The target is the PqqD family protein from Lysinibacillus pakistanensis.

Target sequence: MKYTINNSVKLTIIEGESVLLNVDDGKYYGVDEVGTEILNLLENNEHISNIVNKIARIYNVEETKVAIDVKKFITKLNQLKLVHVHE

Starting nanobody, numbered sequentially along the chain: QVQLVESGGGLVRPGGSLRLSCAASGSFSIGYRMGWYRQAPGKQRELVARITLSGSTDYADSVKGRFTISRDNAKNAVYLQMNSLKPEDTAVYYCNAIGRFVSPEEYWGQGTQVTVSS

Here is the predicted structure of the unmutated complex.
């Protein structure tokens, strides 16, 4: 399963963190270092399972814990209409 | 809810060392930045050190070279190694966790006393 950042969203990366601006409603969201890495991997068309594996290795965290957190993050982005699913 | 529990405080002579530990429990996210703040009597709470999940660190000028922050991501725990302690380091030390996605989340521990005295 793949998620894509919506065309209405501008992603700006500043010193390893990021801001998402949704130009449709003018809302912006701050994203920390780990979330920014996830967003970069989404822009590279990575599958969720690959994102989980890469984050777990980079940060030395168990994959099952990372999978829970990645799912929470993506679900929130989807609820805020910042990403959409495509297969 | 996230709960932070500090340990490792105590009484030590000038020049001595202590190691503080902070363990996070409850619904804790891997994205939380963790750190230590301290408050001396009659003073405001101040940053001592903080560390991100990736291991990037930030220290107060007054502790650089003497204190080292580290974390164990698997345990959601953070540690503060305090060397070359001075009477000026006497304070209550608080563990802190800050997460930021959409809205900020911030948690504090109960504090642990560090006393540096001859």
């Amino acid at each position: 399963m793949k998620y894509t950042i919506n065309n209405s969203v501008k992603l700006t990366i500043i010193e390893g963190e990021s801001v998402l601006l949704n130009v449709d409603d003018g809302k912006y969201y701050g994203v920390d270092e780990v979330g920014t890495e996830i967003l970069n991997l989404l822009e590279n068309n990575e599958h969720i399972s690959n994102i989980v594996n890469k984050i777990a290795r980079i940060y030395n965290v168990e994959e099952t814990k990372v999978a829970i957190d990645v799912k929470k993050f993506i679900t929130k982005l989807n609820q805020l209409k910042l990403v959409h699913v495509h297969e | 809810q996230v709960q932070l529990v500090e340990s490792g405080g105590g009484l030590v002579r000038p020049g001595g060392s202590l190691r503080l530990s902070c363990a996070a429990s409850g619904s804790f996210s891997i994205g939380y930045r963790m750190g230590w703040y301290r408050q001396a009597p009659g003073k405001q709470r101040e940053l001592v050190a903080r560390i991100t999940l990736s291991g990037s660190t930030d220290y107060a000028d007054s502790v650089k070279g003497r204190f080292t922050i580290s974390r164990d991501n698997a345990k959601n725990a953070v540690y503060l190694q305090m060397n070359s302690l001075k009477p000026e380091d006497t304070a209550v030390y608080y563990c802190n966790a800050i997460g930021r996605f959409v809205s900020p989340e911030e948690y504090w521990g109960q504090g642990t006393q560090v006393t540096v005295s001859s």

All structures and binding outcomes here are computed predictions, not measurements.

The first step was R100→K, in the binder's CDR3 loop. The starting design had no reliable placement on the target, so the arginine's contacts were unknown. Adding this edit should make little difference to binding. The lysine version could not be placed either, and the starting design remained the current lead.

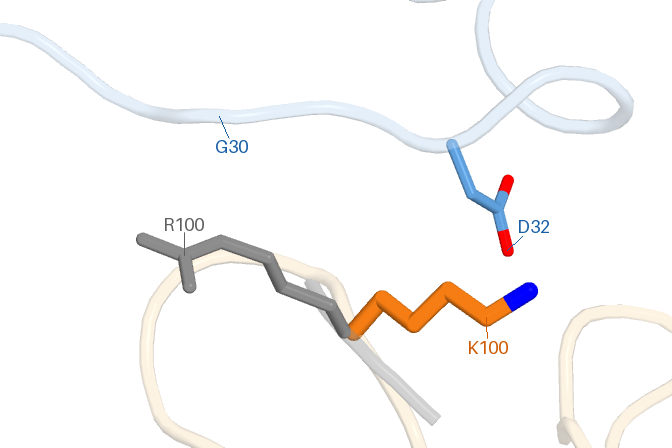
R100→K near target G30 and D32, with the old side chain gray, the new one orange and target residues blue. Here and below, any dashes link polar atoms that lie close in one sampled model; a bond that most other predictions lack is treated as absent in the text.

Next came S103→E, at another CDR3 position with unknown contacts. Carrying it, the binder was predicted to bind better, and it became the current lead. The complex now had a defined pose, in which the glutamate formed a salt bridge with target K76. That charge pair probably helped anchor the loop.

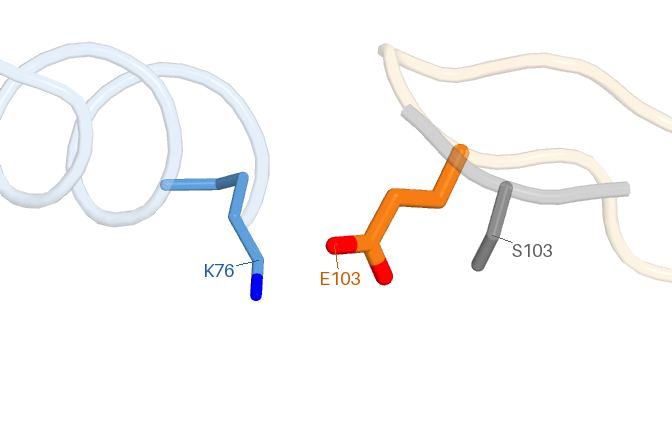
S103→E beside target K76.

V102→I enlarged a CDR3 residue that rested against target Y29 and L80 and shared a backbone hydrogen bond with target G30. There was reason to expect neither stronger nor weaker binding, so valine stayed. Isoleucine kept those contacts and also reached target F73 and L77, with no evident benefit.

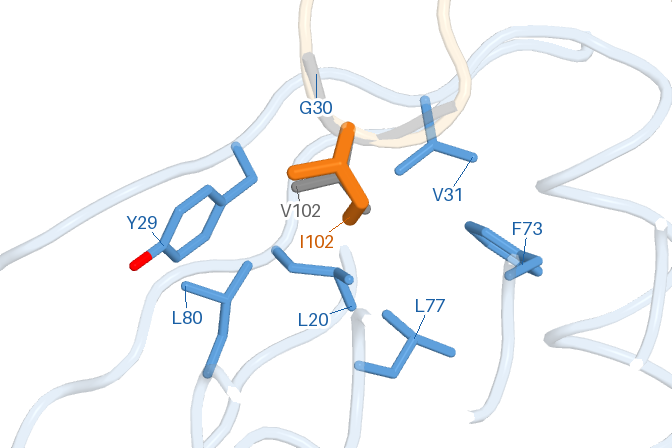
V102→I among target Y29, G30, F73, L77 and L80.

In CDR1, G31→L replaced a glycine that grazed target D32 and V34. The model suggested lower affinity than before. The variant had no dependable pose, perhaps because leucine needed more room than this spot offered.

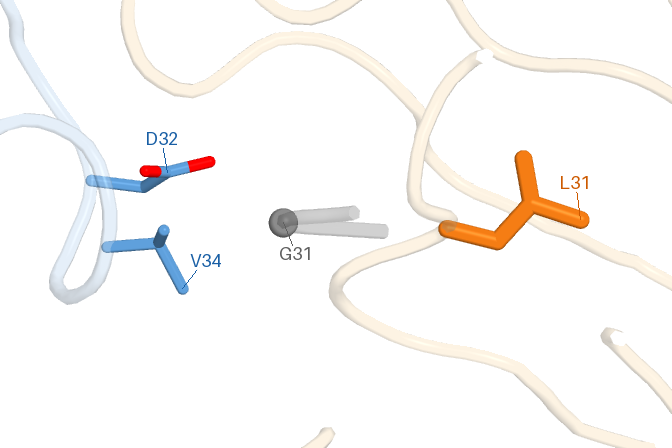
G31→L laid onto the earlier pose, near target D32 and V34.

I30→P changed the neighboring isoleucine, which lay against target V34, V61, V66 and D69 and hydrogen-bonded to D69 through its backbone. Predicted binding worsened. The binder could no longer be placed reliably, plausibly because proline offers less hydrophobic reach and has no backbone NH to donate.

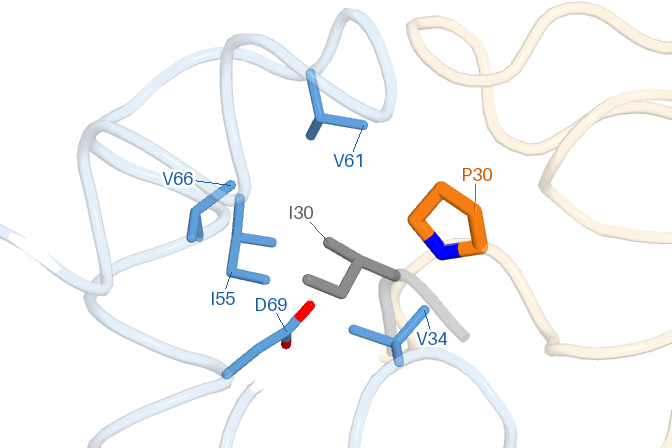
I30→P among target V34, V61, V66 and D69.

In CDR2, L53→I reshaped a side chain touching target V34 and Y59. Adding this edit should tighten binding, and it joined the current lead. Isoleucine kept only the Y59 contact, while binder I30 lost touch with target V66. These contacts did not explain the gain.

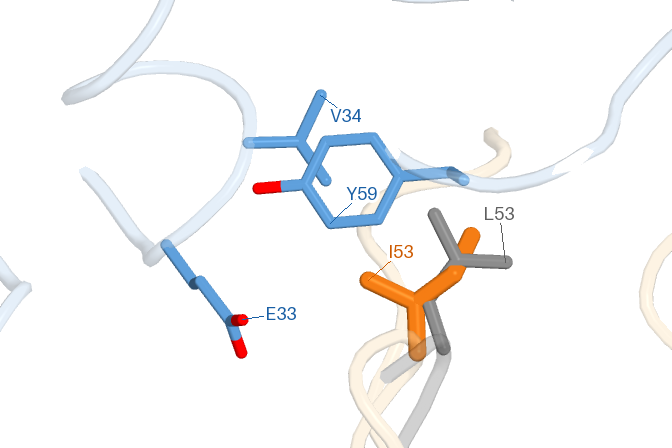
L53→I near target E33, V34 and Y59.

F101→L replaced a CDR3 ring that leaned on target F73. With leucine, the binder was expected to bind about as well as the current lead, which kept its phenylalanine. Leucine still met F73, suggesting that hydrophobic bulk mattered more than aromaticity.

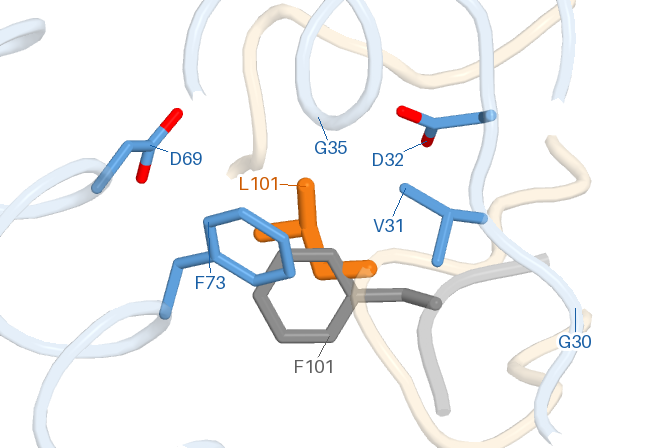
F101→L near target D32, G35 and F73.

F28→Y added a hydroxyl to a CDR1 residue whose backbone hydrogen-bonded to target K65. There was reason to expect stronger binding, and the edit was carried forward. Tyrosine preserved the bond and also settled against K65, which may have helped.

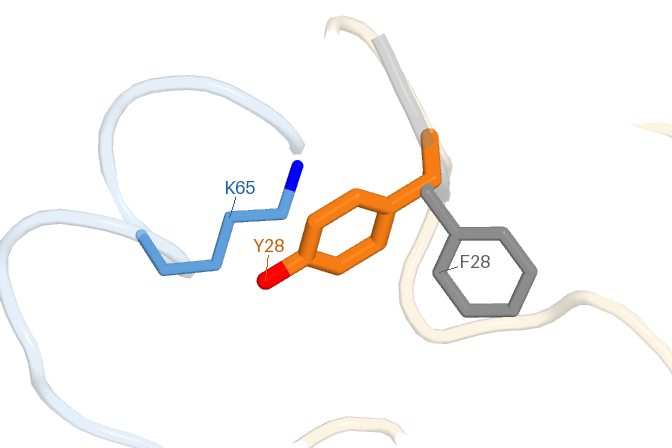
F28→Y beside target K65.

I53→L restored the original CDR2 residue where isoleucine had been touching target Y59. The model suggested that affinity fell, so isoleucine stayed. Leucine still met Y59, but binder I30 traded target V61 for V66. Binder R100 gained a backbone hydrogen bond to target D32, while binder V102 lost its bond to target G30. Side-chain branching here seemed to influence how the other loops sat.

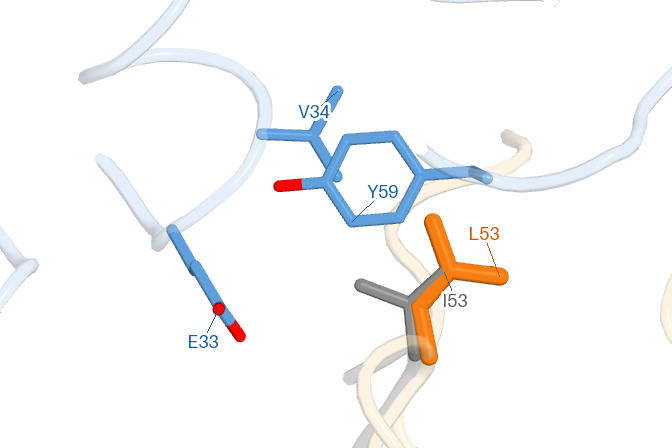
I53→L near target E33, V34 and Y59.

S54→K lengthened a CDR2 residue that hydrogen-bonded to target E33. The predicted consequence was poorer binding. Lysine formed a salt bridge with target E37 and touched target Y59, but binder V102 lost contact with target L80. Accommodating the long side chain may have shifted CDR3.

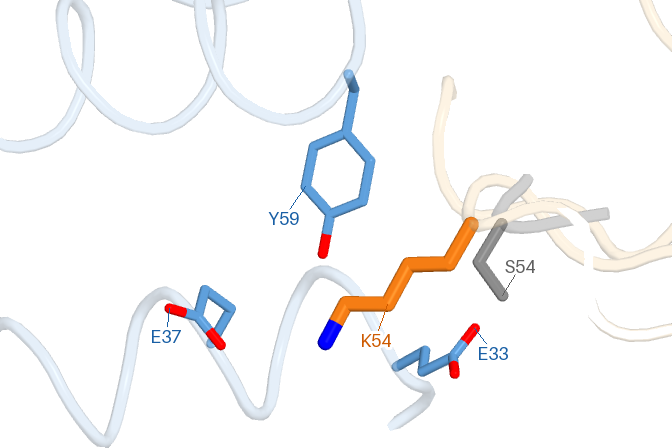
S54→K near target E33, E37 and Y59.

Back in CDR1, S29→R replaced a serine that only brushed target K65 and D69. Adding it should make binding tighter, and this variant became the current lead. Arginine formed a salt bridge with target D32 and lay along target D69, so its positive charge likely suited this acidic patch. Binder R100 gained a backbone hydrogen bond to target D32 and binder F101 reached target G35, though binder I30 lost a contact with target K65.

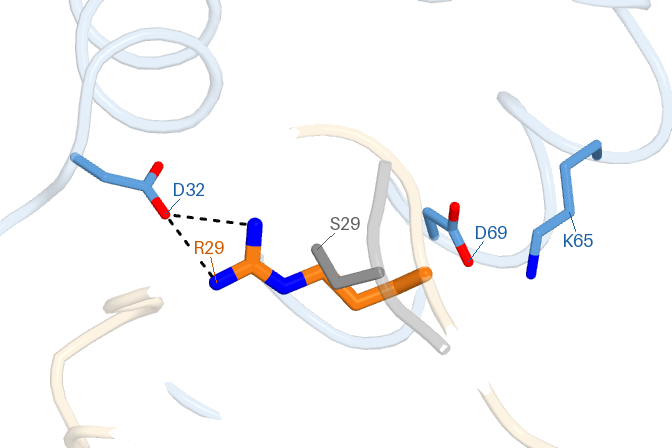
S29→R among target D32, K65 and D69.

Y32→S trimmed a CDR1 tyrosine that had no consistent contact with the target. Carrying serine, the binder was predicted to bind less well. The serine and binder R100 both touched target D32, and binder framework residue A74 gained a backbone hydrogen bond with target N60. Those additions did not explain the decline; the tyrosine may have supported the loop's shape.

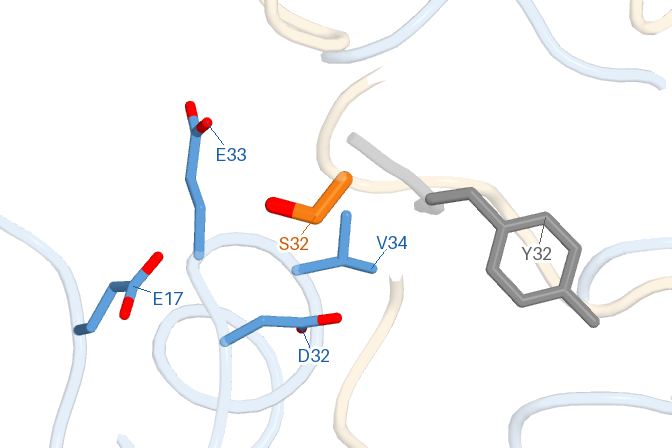
Y32→S near target E17, D32, E33 and V34.

G99→H put a ring on a CDR3 glycine that skimmed target D32. There was reason to expect much weaker binding. Histidine hardly engaged D32 either, while binder R29 lost its salt bridge to that residue and binder V102 came away from target K76. The added bulk probably disturbed its neighbors.

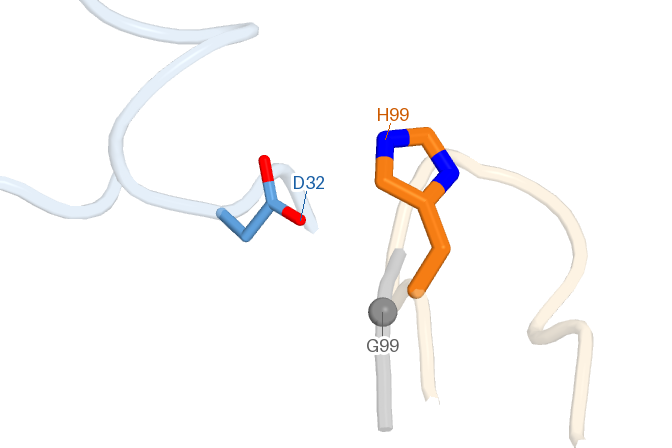
G99→H beside target D32.

S54→G removed the CDR2 side chain that hydrogen-bonded to target E33. The model left affinity about where it was, and serine was retained. Glycine made only glancing contact with target E33 and Y59, and binder I30 regained target K65. The serine's bond appeared dispensable, so lysine's earlier penalty more likely reflected its size or charge.

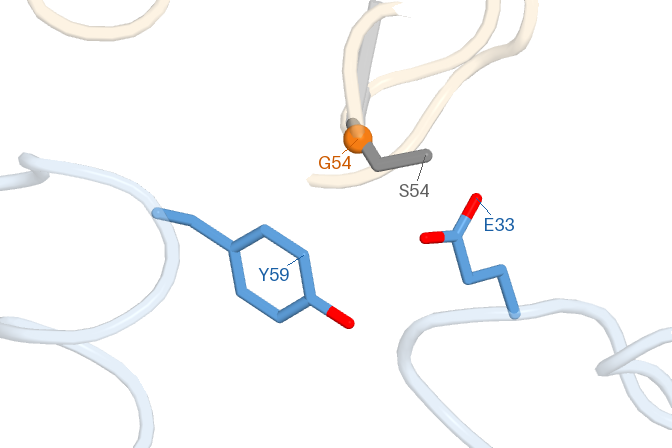
S54→G near target E33 and Y59.

G31→P revisited the CDR1 glycine lying lightly against target D32 and V34. Computed binding worsened. Proline made no lasting target contact, although binder Y32 now touched target D32 and E33, and binder A74 formed a backbone hydrogen bond with target N60. Together with the leucine result, this suggested a need for glycine's small size or flexibility.

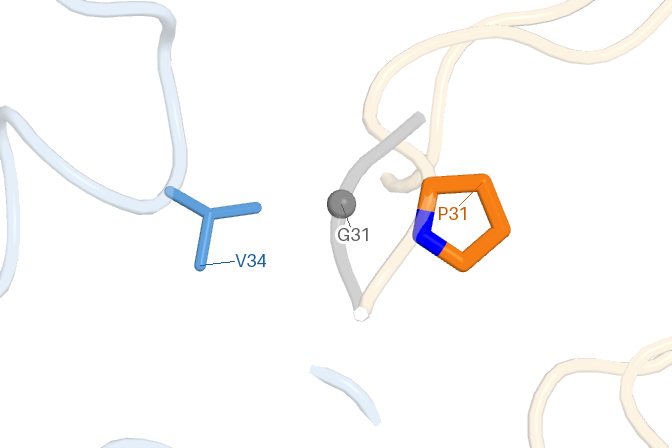
G31→P beside target V34.

R29→G removed the CDR1 arginine that paired with target D32 and rested on target D69. This edit should weaken binding greatly. Glycine scarcely reached D69, the salt bridge was gone, and binder V102 lost contact with target K76. Losing the charge pair, and perhaps loosening the loop, was the likely cause.

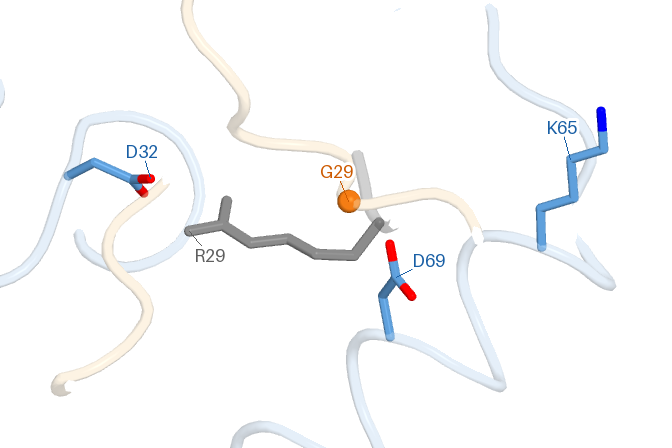
R29→G among target D32, K65 and D69.

Y28→D swapped the CDR1 tyrosine, whose backbone hydrogen-bonded to target K65, for a short acidic residue. Carrying it, the binder was predicted to bind far worse than the current lead. No reliable pose emerged. The ring may have supported the loop, and aspartate may also have been repelled by nearby target D69.

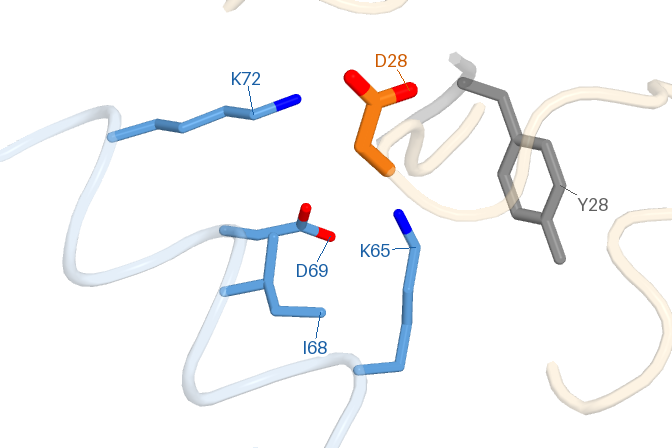
Y28→D laid onto the earlier pose, near target K65, I68, D69 and K72.

The best design overall carried F28→Y, S29→R, L53→I and S103→E. It was predicted to bind far better than the starting nanobody, though confidence in its modeled interface was only moderate.

Final sequence: QVQLVESGGGLVRPGGSLRLSCAASGSYRIGYRMGWYRQAPGKQRELVARITISGSTDYADSVKGRFTISRDNAKNAVYLQMNSLKPEDTAVYYCNAIGRFVEPEEYWGQGTQVTVSS

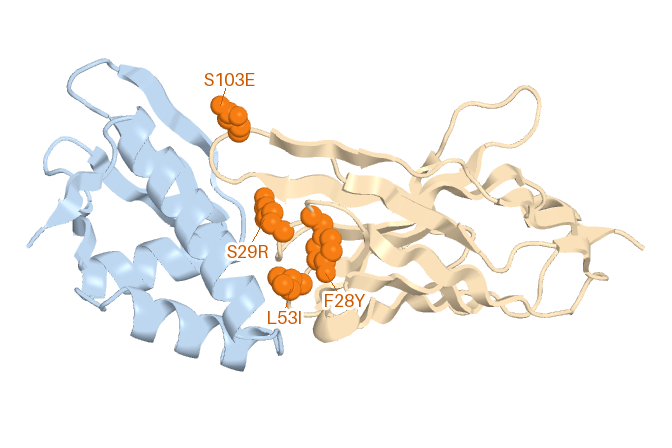
The whole final complex, with the target pale blue, the binder pale orange and side chains that differ from the start as orange spheres.

For this target, the predictions favor a hydrophobic center flanked by well-placed charges. In the final model, binder I30 lay against target V34 and V61, binder F101 against target V34 and F73, and binder V102 against target Y29 and L80. Similar hydrophobic residues were tolerated at binder positions 101 and 102, without improvement. Backbone hydrogen bonds tied binder Y28, I30, R100 and V102 to target K65, D69, D32 and G30, respectively.

Around that center, the predictions favor arginine at binder position 29 for target D32 and glutamate at binder position 103 for target K76. They also prefer tyrosine at binder position 28, and isoleucine over leucine at 53, beside target Y59. Binder R33 paired with target E17, and binder N73 hydrogen-bonded to the backbone of target Y59, but neither was edited, so their importance is untested.

On the binder, the predictions argue for keeping glycine at 31 and 99 and tyrosine at 32, and for avoiding aspartate at 28, glycine at 29, proline at 30 and lysine at 54. Extra contacts alone were a poor guide: several edits added some and still lowered predicted affinity.